# An antibody Fv against a MerR-type helix-turn-helix protein

Our target is an HTH merR-type domain-containing protein from Lachnospiraceae, possibly a single domain of it: MKIKDVEKQVGISKANIRFYEEEGLIHPARNQENNYREYSESDVEQLREIKKLRLIGIPVQEIKDIYENRLRLYRKHYLTD

We start from this Fv: VH: QVQLVQSGSELKKPGASVKVSCKASGYNVKLWYMHWVRQAPGQGLEWMGWIDMLSGEPTYADDFKGRFVFSLDTSVSTAYLQISSLKAEDTAVYYCARLGTGLLALYYWGQGTLVTVSS VL: DIVMTQSPLSLPVTPGEPASISCKSSQSWPKDLGLDNVLAWYLQKPGQSPQLLIYWASNRASGVPDRFSGSGSGTDFTLKISRVEAEDVGVYYCKQGLNNAAFGQGTKLEIK

Structure prediction before any mutation:
Amino acid sequence: MKIKDVEKQVGISKANIRFYEEEGLIHPARNQENNYREYSESDVEQLREIKKLRLIGIPVQEIKDIYENRLRLYRKHYLTD
Amino acid sequence: QVQLVQSGSELKKPGASVKVSCKASGYNVKLWYMHWVRQAPGQGLEWMGWIDMLSGEPTYADDFKGRFVFSLDTSVSTAYLQISSLKAEDTAVYYCARLGTGLLALYYWGQGTLVTVSS
Amino acid sequence: DIVMTQSPLSLPVTPGEPASISCKSSQSWPKDLGLDNVLAWYLQKPGQSPQLLIYWASNRASGVPDRFSGSGSGTDFTLKISRVEAEDVGVYYCKQGLNNAAFGQGTKLEIK
């Protein structure tokens, strides 16, 4: 799936999708024939999750921390930090 | 390290406009929202909304949809609050604020900007 | 917008006595995301900017004395001060830490 189709399907601007890639939140493959980004179903689902978290006010930095430390923010009160 | 430094106090007449600045330092502003909070004299804190410093898209609390405009200039790491058609009831201290890392709570606060609207 | 309701709004306290402030939200955030306790308490001392006291309902911010404690989840939250000191004077606010939540009305703590 190309970035234009992803933008339409998830309702995230192309600029923001590229920024999320730059920040390491998604890792789309490159098409070997034309070198364009190709987004998997997994990439699309991750973008949907990012959008959901952004809509409730979670900053990009905090989303990065969630994905790097998976559930650390959600588990903080049950684990000693 | 993280600092939010606001512009100085303002004295305005009804019907004028004001633009308050909040300059951020010590972090990448595009990774965070900037929140705005109002406090009228002798009153409580009012959350006005935020601006997404990545996209420039503002979100306003219901009572602040209208004459209040959030904007940004990322080249100078600055958020702005503009208030048009000023009324006496806009007299307040205006704060910018940012979440603390991992806290999901407003940890960093500007010093506040007093806007006085008086005829 | 999420409405936060505090009680009491005025809290005169004798020094050395305990104090308790209640905060109730109009709705809860999803528990399955671990966000049903994203609640902060703030203190605004006279003439100062607000300062964070408690985050995630029960965690003290850096430098906050252990006489301050927070509890609760979902829609009902409590801030307790085990022994009030003169420096604790000010207005206490609660706020759900995510979008569209208003501050509570504030609780003015005074020494009587």

Every structure and binding change we discuss comes from computer prediction, with nothing measured at the bench.

## The target loop from G57 to P59

If we introduce H:L99F, what we will see is tighter predicted binding. H: marks the heavy chain, L: the light chain, and unprefixed residues are the target's, with each chain numbered sequentially. This CDR-H3 position rests against P59 both before and after. An aromatic ring offers proline a broad, flat surface, which probably makes the same contact more effective. The mutation enters our working design.

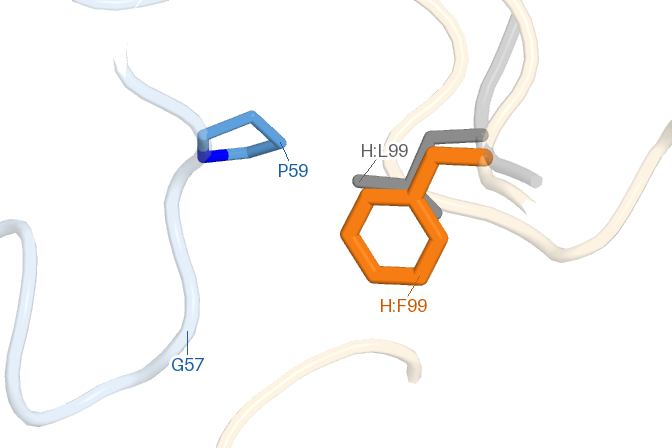
H:L99F beside target G57 and P59, with the old side chain gray, the new one orange and the target's residues blue. Dashes in these pictures mark polar contacts in a single prediction; the description keeps to bonds found in a majority of the models.

Here H:W50F and L:L98F are examined together. Predicted binding is greatly diminished. H:W50 lies against G57, whereas the smaller phenylalanine makes no lasting contact. L:L98 covers I56, G57 and I58, and its replacement keeps only I56. Glycine leaves the backbone exposed for a partner to lie on, and uncovering it may be costly, though this step cannot apportion the blame. We keep neither mutation.

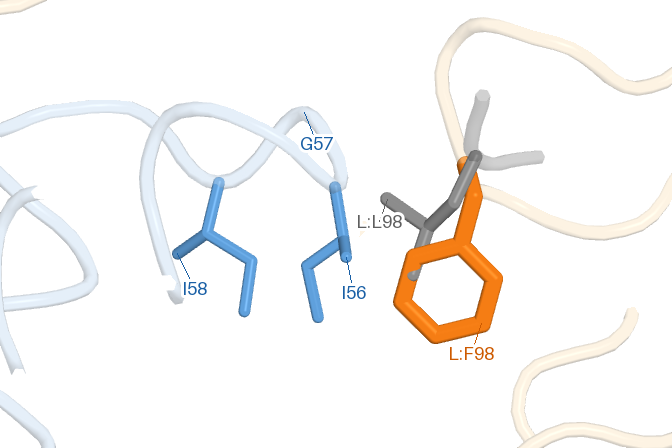
L:L98F with target I56, G57 and I58.

## The F19 helix and the neighbouring loop

Seemingly, the variant with H:K30R and L:N99L has higher predicted affinity than the working design. Arginine leans on F19 as lysine did. L:L99 preserves the asparagine's backbone hydrogen bond and contact with I56, but now presents a hydrocarbon side chain, a plausible advantage beside isoleucine. Elsewhere, H:L104 reaches E62 and H:L54 leaves Y20. Both mutations go forward, with the credit undivided.

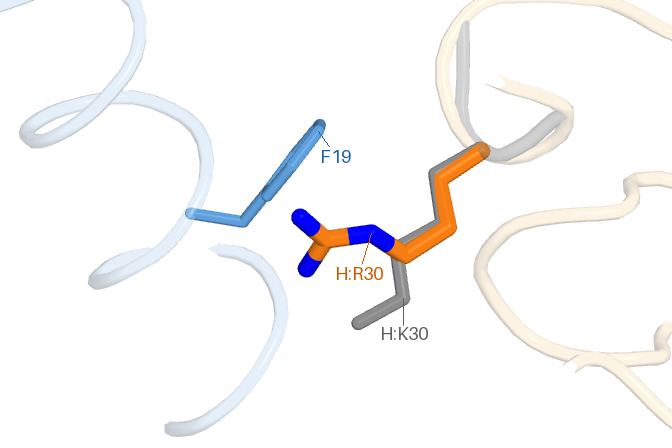
H:K30R next to target F19.

Our model suggests that H:S55P with H:F99W hinders recognition of the target. Serine grazes N16, and proline only adds a glancing contact with R54. Tryptophan extends from P59 to I58, but L:L98 loses G57 and I58, and H:L104 loses E62. Perhaps the larger ring crowds its neighbours, or proline strains CDR-H2. The working design stays as it is.

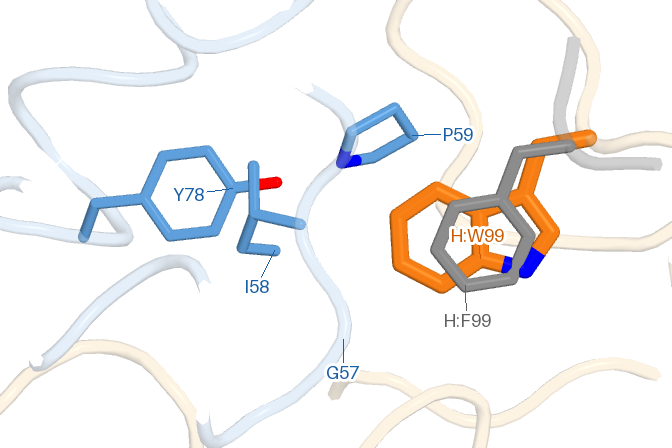
H:F99W among target G57, I58, P59 and Y78.

If we introduce H:S55T, H:E57K and H:L106F, we see looser binding in the prediction. Threonine merely brushes N16 and R54, and the other two positions have no stable target contact in either form. H:L54 regains Y20 while L:L98 loses I56. These contacts do not really explain the decline, and we discard the set.

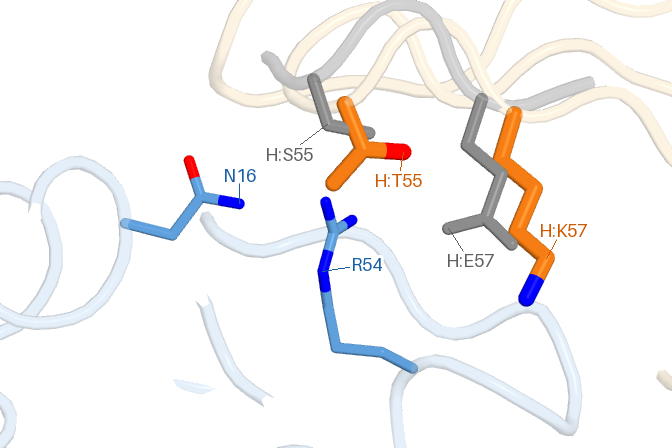
H:S55T and H:E57K, with target N16 and R54.

## CDR-H3 at E62

Now H:G102I, L:G34H and L:S58T are examined. Modelled binding is diminished by them. H:I102 retains the glycine's backbone hydrogen bond to E62, but its side chain adds no packing. L:H34 gives up a faint contact with target H77, L:T58 stays clear of the target like the serine, and H:Y33 loses I58. Replacing glycines may restrict useful loop shapes here, although we cannot single out a cause. None is retained.

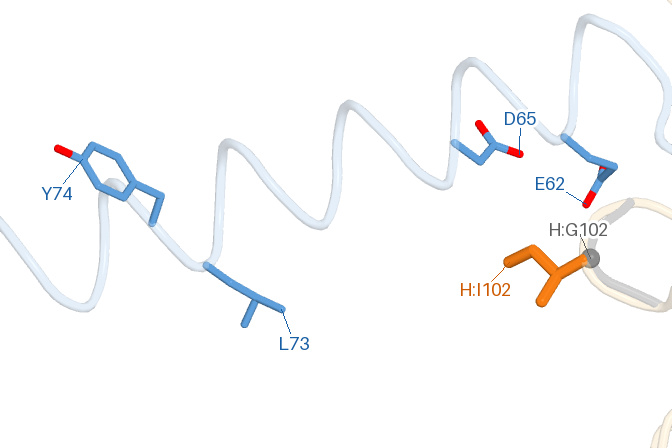
H:G102I with target E62, D65, L73 and Y74.

## R54 and the surrounding helices

Next come H:R30L and H:D52W, and the variant's computed affinity is far lower than the working design's. Leucine still meets F19. The conspicuous change is at H:D52, whose salt bridge with R54 disappears. Tryptophan spreads across N16, F19, Y20, R54 and V60, while H:L54 loses N16. All that new surface apparently cannot compensate, perhaps because the arginine is left without its counter-charge. We drop the pair.

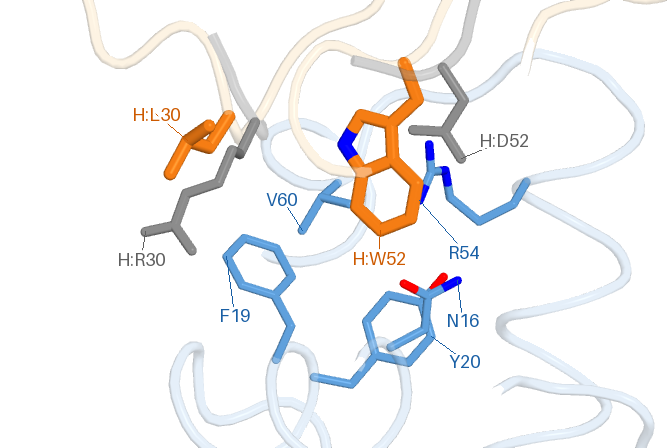
H:D52W and H:R30L amid target N16, F19, Y20, R54 and V60.

Our model suggests that H:L31V with H:D52T severely hinders recognition. Valine keeps the backbone hydrogen bonds to V60 and Q61, and still contacts those residues and E23, but falls short of F19. Neutral threonine scarcely reaches R54. H:L54 also loses N16, and H:L104 loses E62. Again a large drop accompanies the missing salt bridge, though the shorter valine may contribute. Both are set aside.

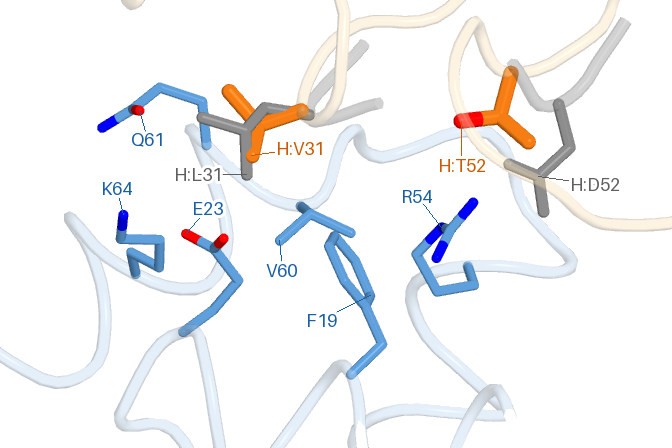
H:L31V and H:D52T with target F19, E23, R54, V60 and Q61.

If we introduce H:R30W, H:L31M and H:T101Y, we should expect looser binding. Tryptophan stays on F19, and methionine reproduces the leucine's contacts. Where threonine only skimmed E62 and D65, tyrosine lies against Q61, D65 and L71 and hydrogen-bonds to D65. Yet H:L54 loses N16 and H:L104 loses E62. The new contacts may come at the expense of the existing fit, and we keep the working design.

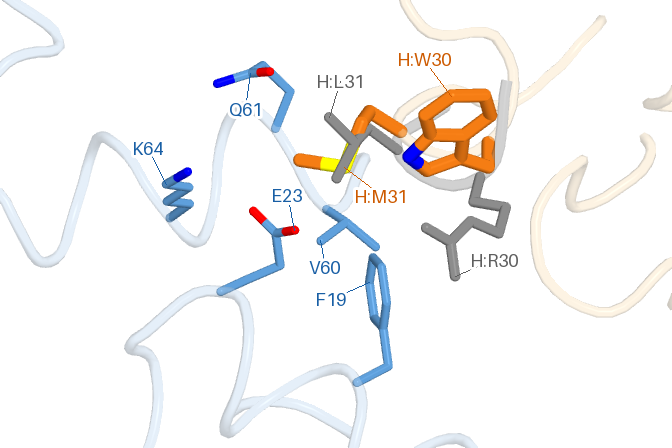
H:L31M and H:R30W with target F19, E23, V60, Q61 and K64.

Here H:Y33F is examined along with two reversions, H:F99L and L:L99N. Predicted binding is diminished. Phenylalanine preserves the packing on R54, G57, I58 and P59, but has no hydroxyl to hydrogen-bond to the R54 backbone. The reverted residues keep their partners, while L:L98 loses I56. Since we are also undoing mutations from two favorable steps, we cannot tell what the hydroxyl alone is worth. We reject all three.

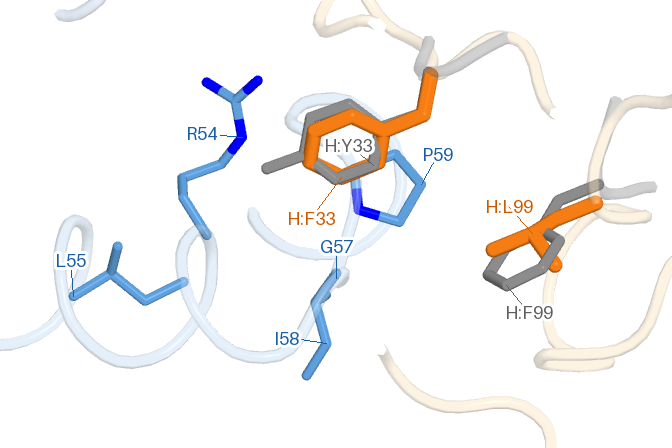
H:Y33F and H:F99L along target R54, L55, G57, I58 and P59.

## The edge of CDR-H3

Seemingly, the H:L103K variant's predicted affinity is about the same as the working design's. Leucine and lysine both make only marginal contact with E62. You might anticipate a salt bridge, but none forms, so a nearby opposite charge is apparently not enough. We stay with leucine.

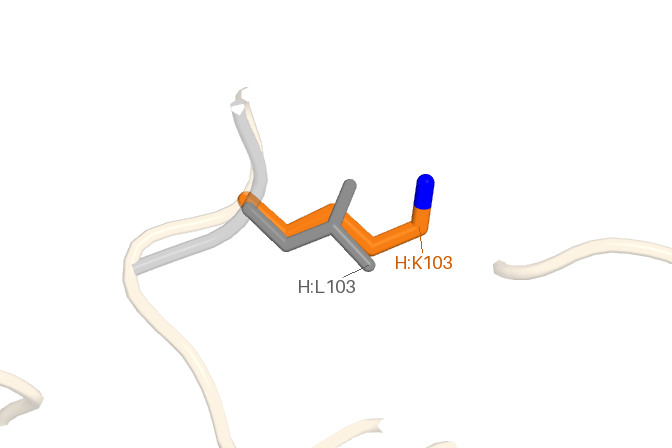
H:L103K, with no target residue near enough to be drawn.

Our model suggests that H:L104R with L:S58K strongly hinders recognition. H:L104 sits against E62, but arginine finds no consistent partner, and L:K58 remains off the target. H:L103 now contacts I58 and E62, with a backbone hydrogen bond to the latter, while L:L98 loses G57. This looks like a rearrangement of CDR-H3, possibly caused by putting a charge where a hydrophobic residue fitted. Neither mutation is kept.

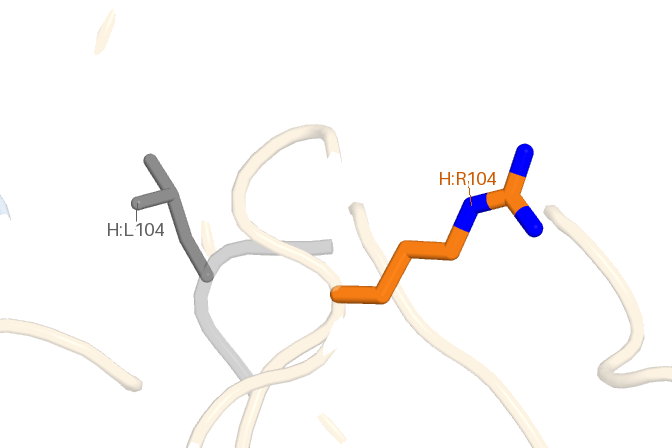
H:L104R, with the old binder laid onto the new pose and no target residue close enough to show.

## CDR-L1 and the target's isoleucines

If we introduce L:G34P and L:L35Y, the prediction shows tighter binding. Proline drops the glycine's slight contact with target H77 and makes no firm one of its own. Tyrosine settles onto I58 and I66, where leucine only grazed I56 and I58. The neighbours join in: L:D32 forms a salt bridge with K52, and L:L33 meets K52 and I56. Proline may hold the loop in a useful shape while the ring covers hydrophobic surface. The pair joins the working design.

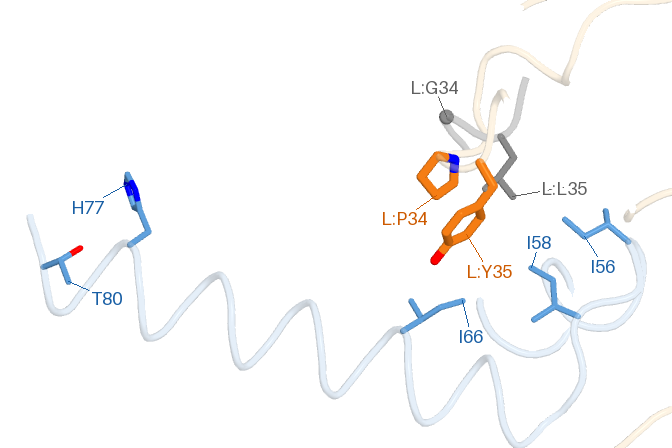
L:L35Y and L:G34P with target I56, I58, I66, H77 and T80.

## CDR-H2 at N16

Now H:R30K, H:L54I and L:L98F are examined. Predicted binding is enhanced by them. Lysine keeps the F19 contact. Isoleucine shifts the footprint from N16, F19 and Y20 to A15, N16 and F19, and H:D52 gains a hydrogen bond to N16, perhaps a source of the improvement. Meanwhile L:F98 loses hold of I56, G57 and I58, and L:L33 leaves K52. We carry all three forward.

Recall that L:L98F also appeared in our second step. Its being tolerated here points to H:W50F as the likelier problem there, although the surrounding sequence has changed.

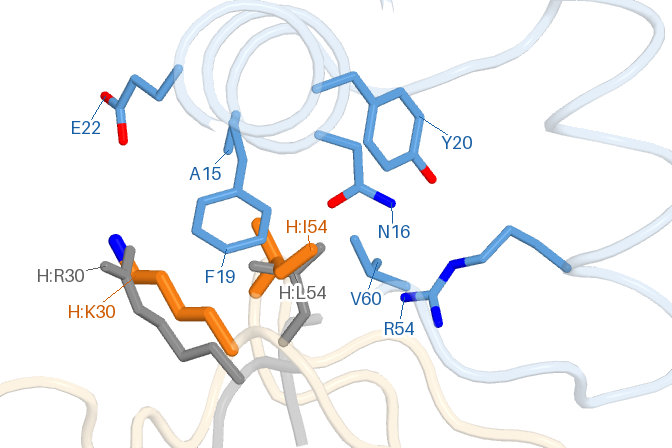
H:L54I and H:R30K with target residues including A15, N16, F19 and Y20.

With H:N28E and H:D52E, the variant's modelled affinity is far lower than the working design's. H:N28 lightly touches F19 and E23, and glutamate there puts a negative charge beside E23. H:E52 keeps the R54 salt bridge but loses the N16 hydrogen bond. H:I54 comes off A15 and N16, though H:Y33 gains a hydrogen bond to R54. Repulsion, an overlong acid, or both could be responsible, and we keep neither mutation.

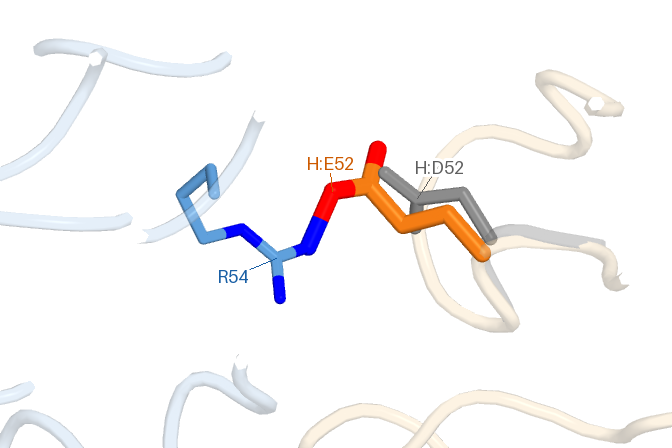
H:D52E and target R54, with the old binder laid onto the new pose.

## What this target wants

Our best design carries H:L54I, H:L99F, L:G34P, L:L35Y, L:L98F and L:N99L. It is predicted to bind far better than the start, with a confidently modelled interface.

Here is its sequence: VH: QVQLVQSGSELKKPGASVKVSCKASGYNVKLWYMHWVRQAPGQGLEWMGWIDMISGEPTYADDFKGRFVFSLDTSVSTAYLQISSLKAEDTAVYYCARFGTGLLALYYWGQGTLVTVSS VL: DIVMTQSPLSLPVTPGEPASISCKSSQSWPKDLPYDNVLAWYLQKPGQSPQLLIYWASNRASGVPDRFSGSGSGTDFTLKISRVEAEDVGVYYCKQGFLNAAFGQGTKLEIK

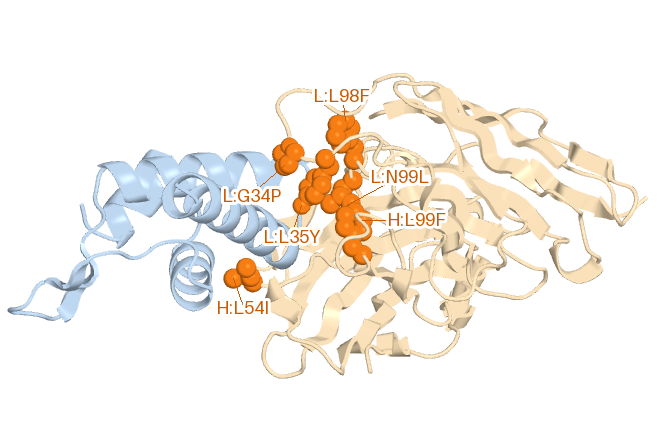
The whole final complex, with the target pale blue, the binder pale orange and side chains that differ from the start as orange spheres.

The predictions favor aromatic and hydrophobic cover over the target's I56 to P59 stretch: H:F99 on P59, H:W32 on P59 and Q61, H:W50 on I56 and G57, and L:L33 and L:L99 on I56. CDR-L1 extends that cover, with L:Y35 on I66 and, in the final model, L:P34 on L53 and I66. Around F19, they favor the aliphatic side chains of H:L31 and H:I54, with lysine or arginine at H:30.

Among polar contacts, they favor a short acid, H:D52, pairing with R54 and hydrogen-bonding to N16. Every variant replacing it fares far worse, though each carries another mutation. H:Y33 bonds to the R54 backbone, while the backbones of H:L31 and H:G102 hold V60, Q61 and E62.

With the caution that these changes came in combinations, the predictions argue against shrinking H:W50 or H:L31, enlarging H:F99 or H:G102, placing an acid beside E23, and putting a positive charge at H:104. They also give us little reason to add bulk for extra contact when it displaces partners already in place.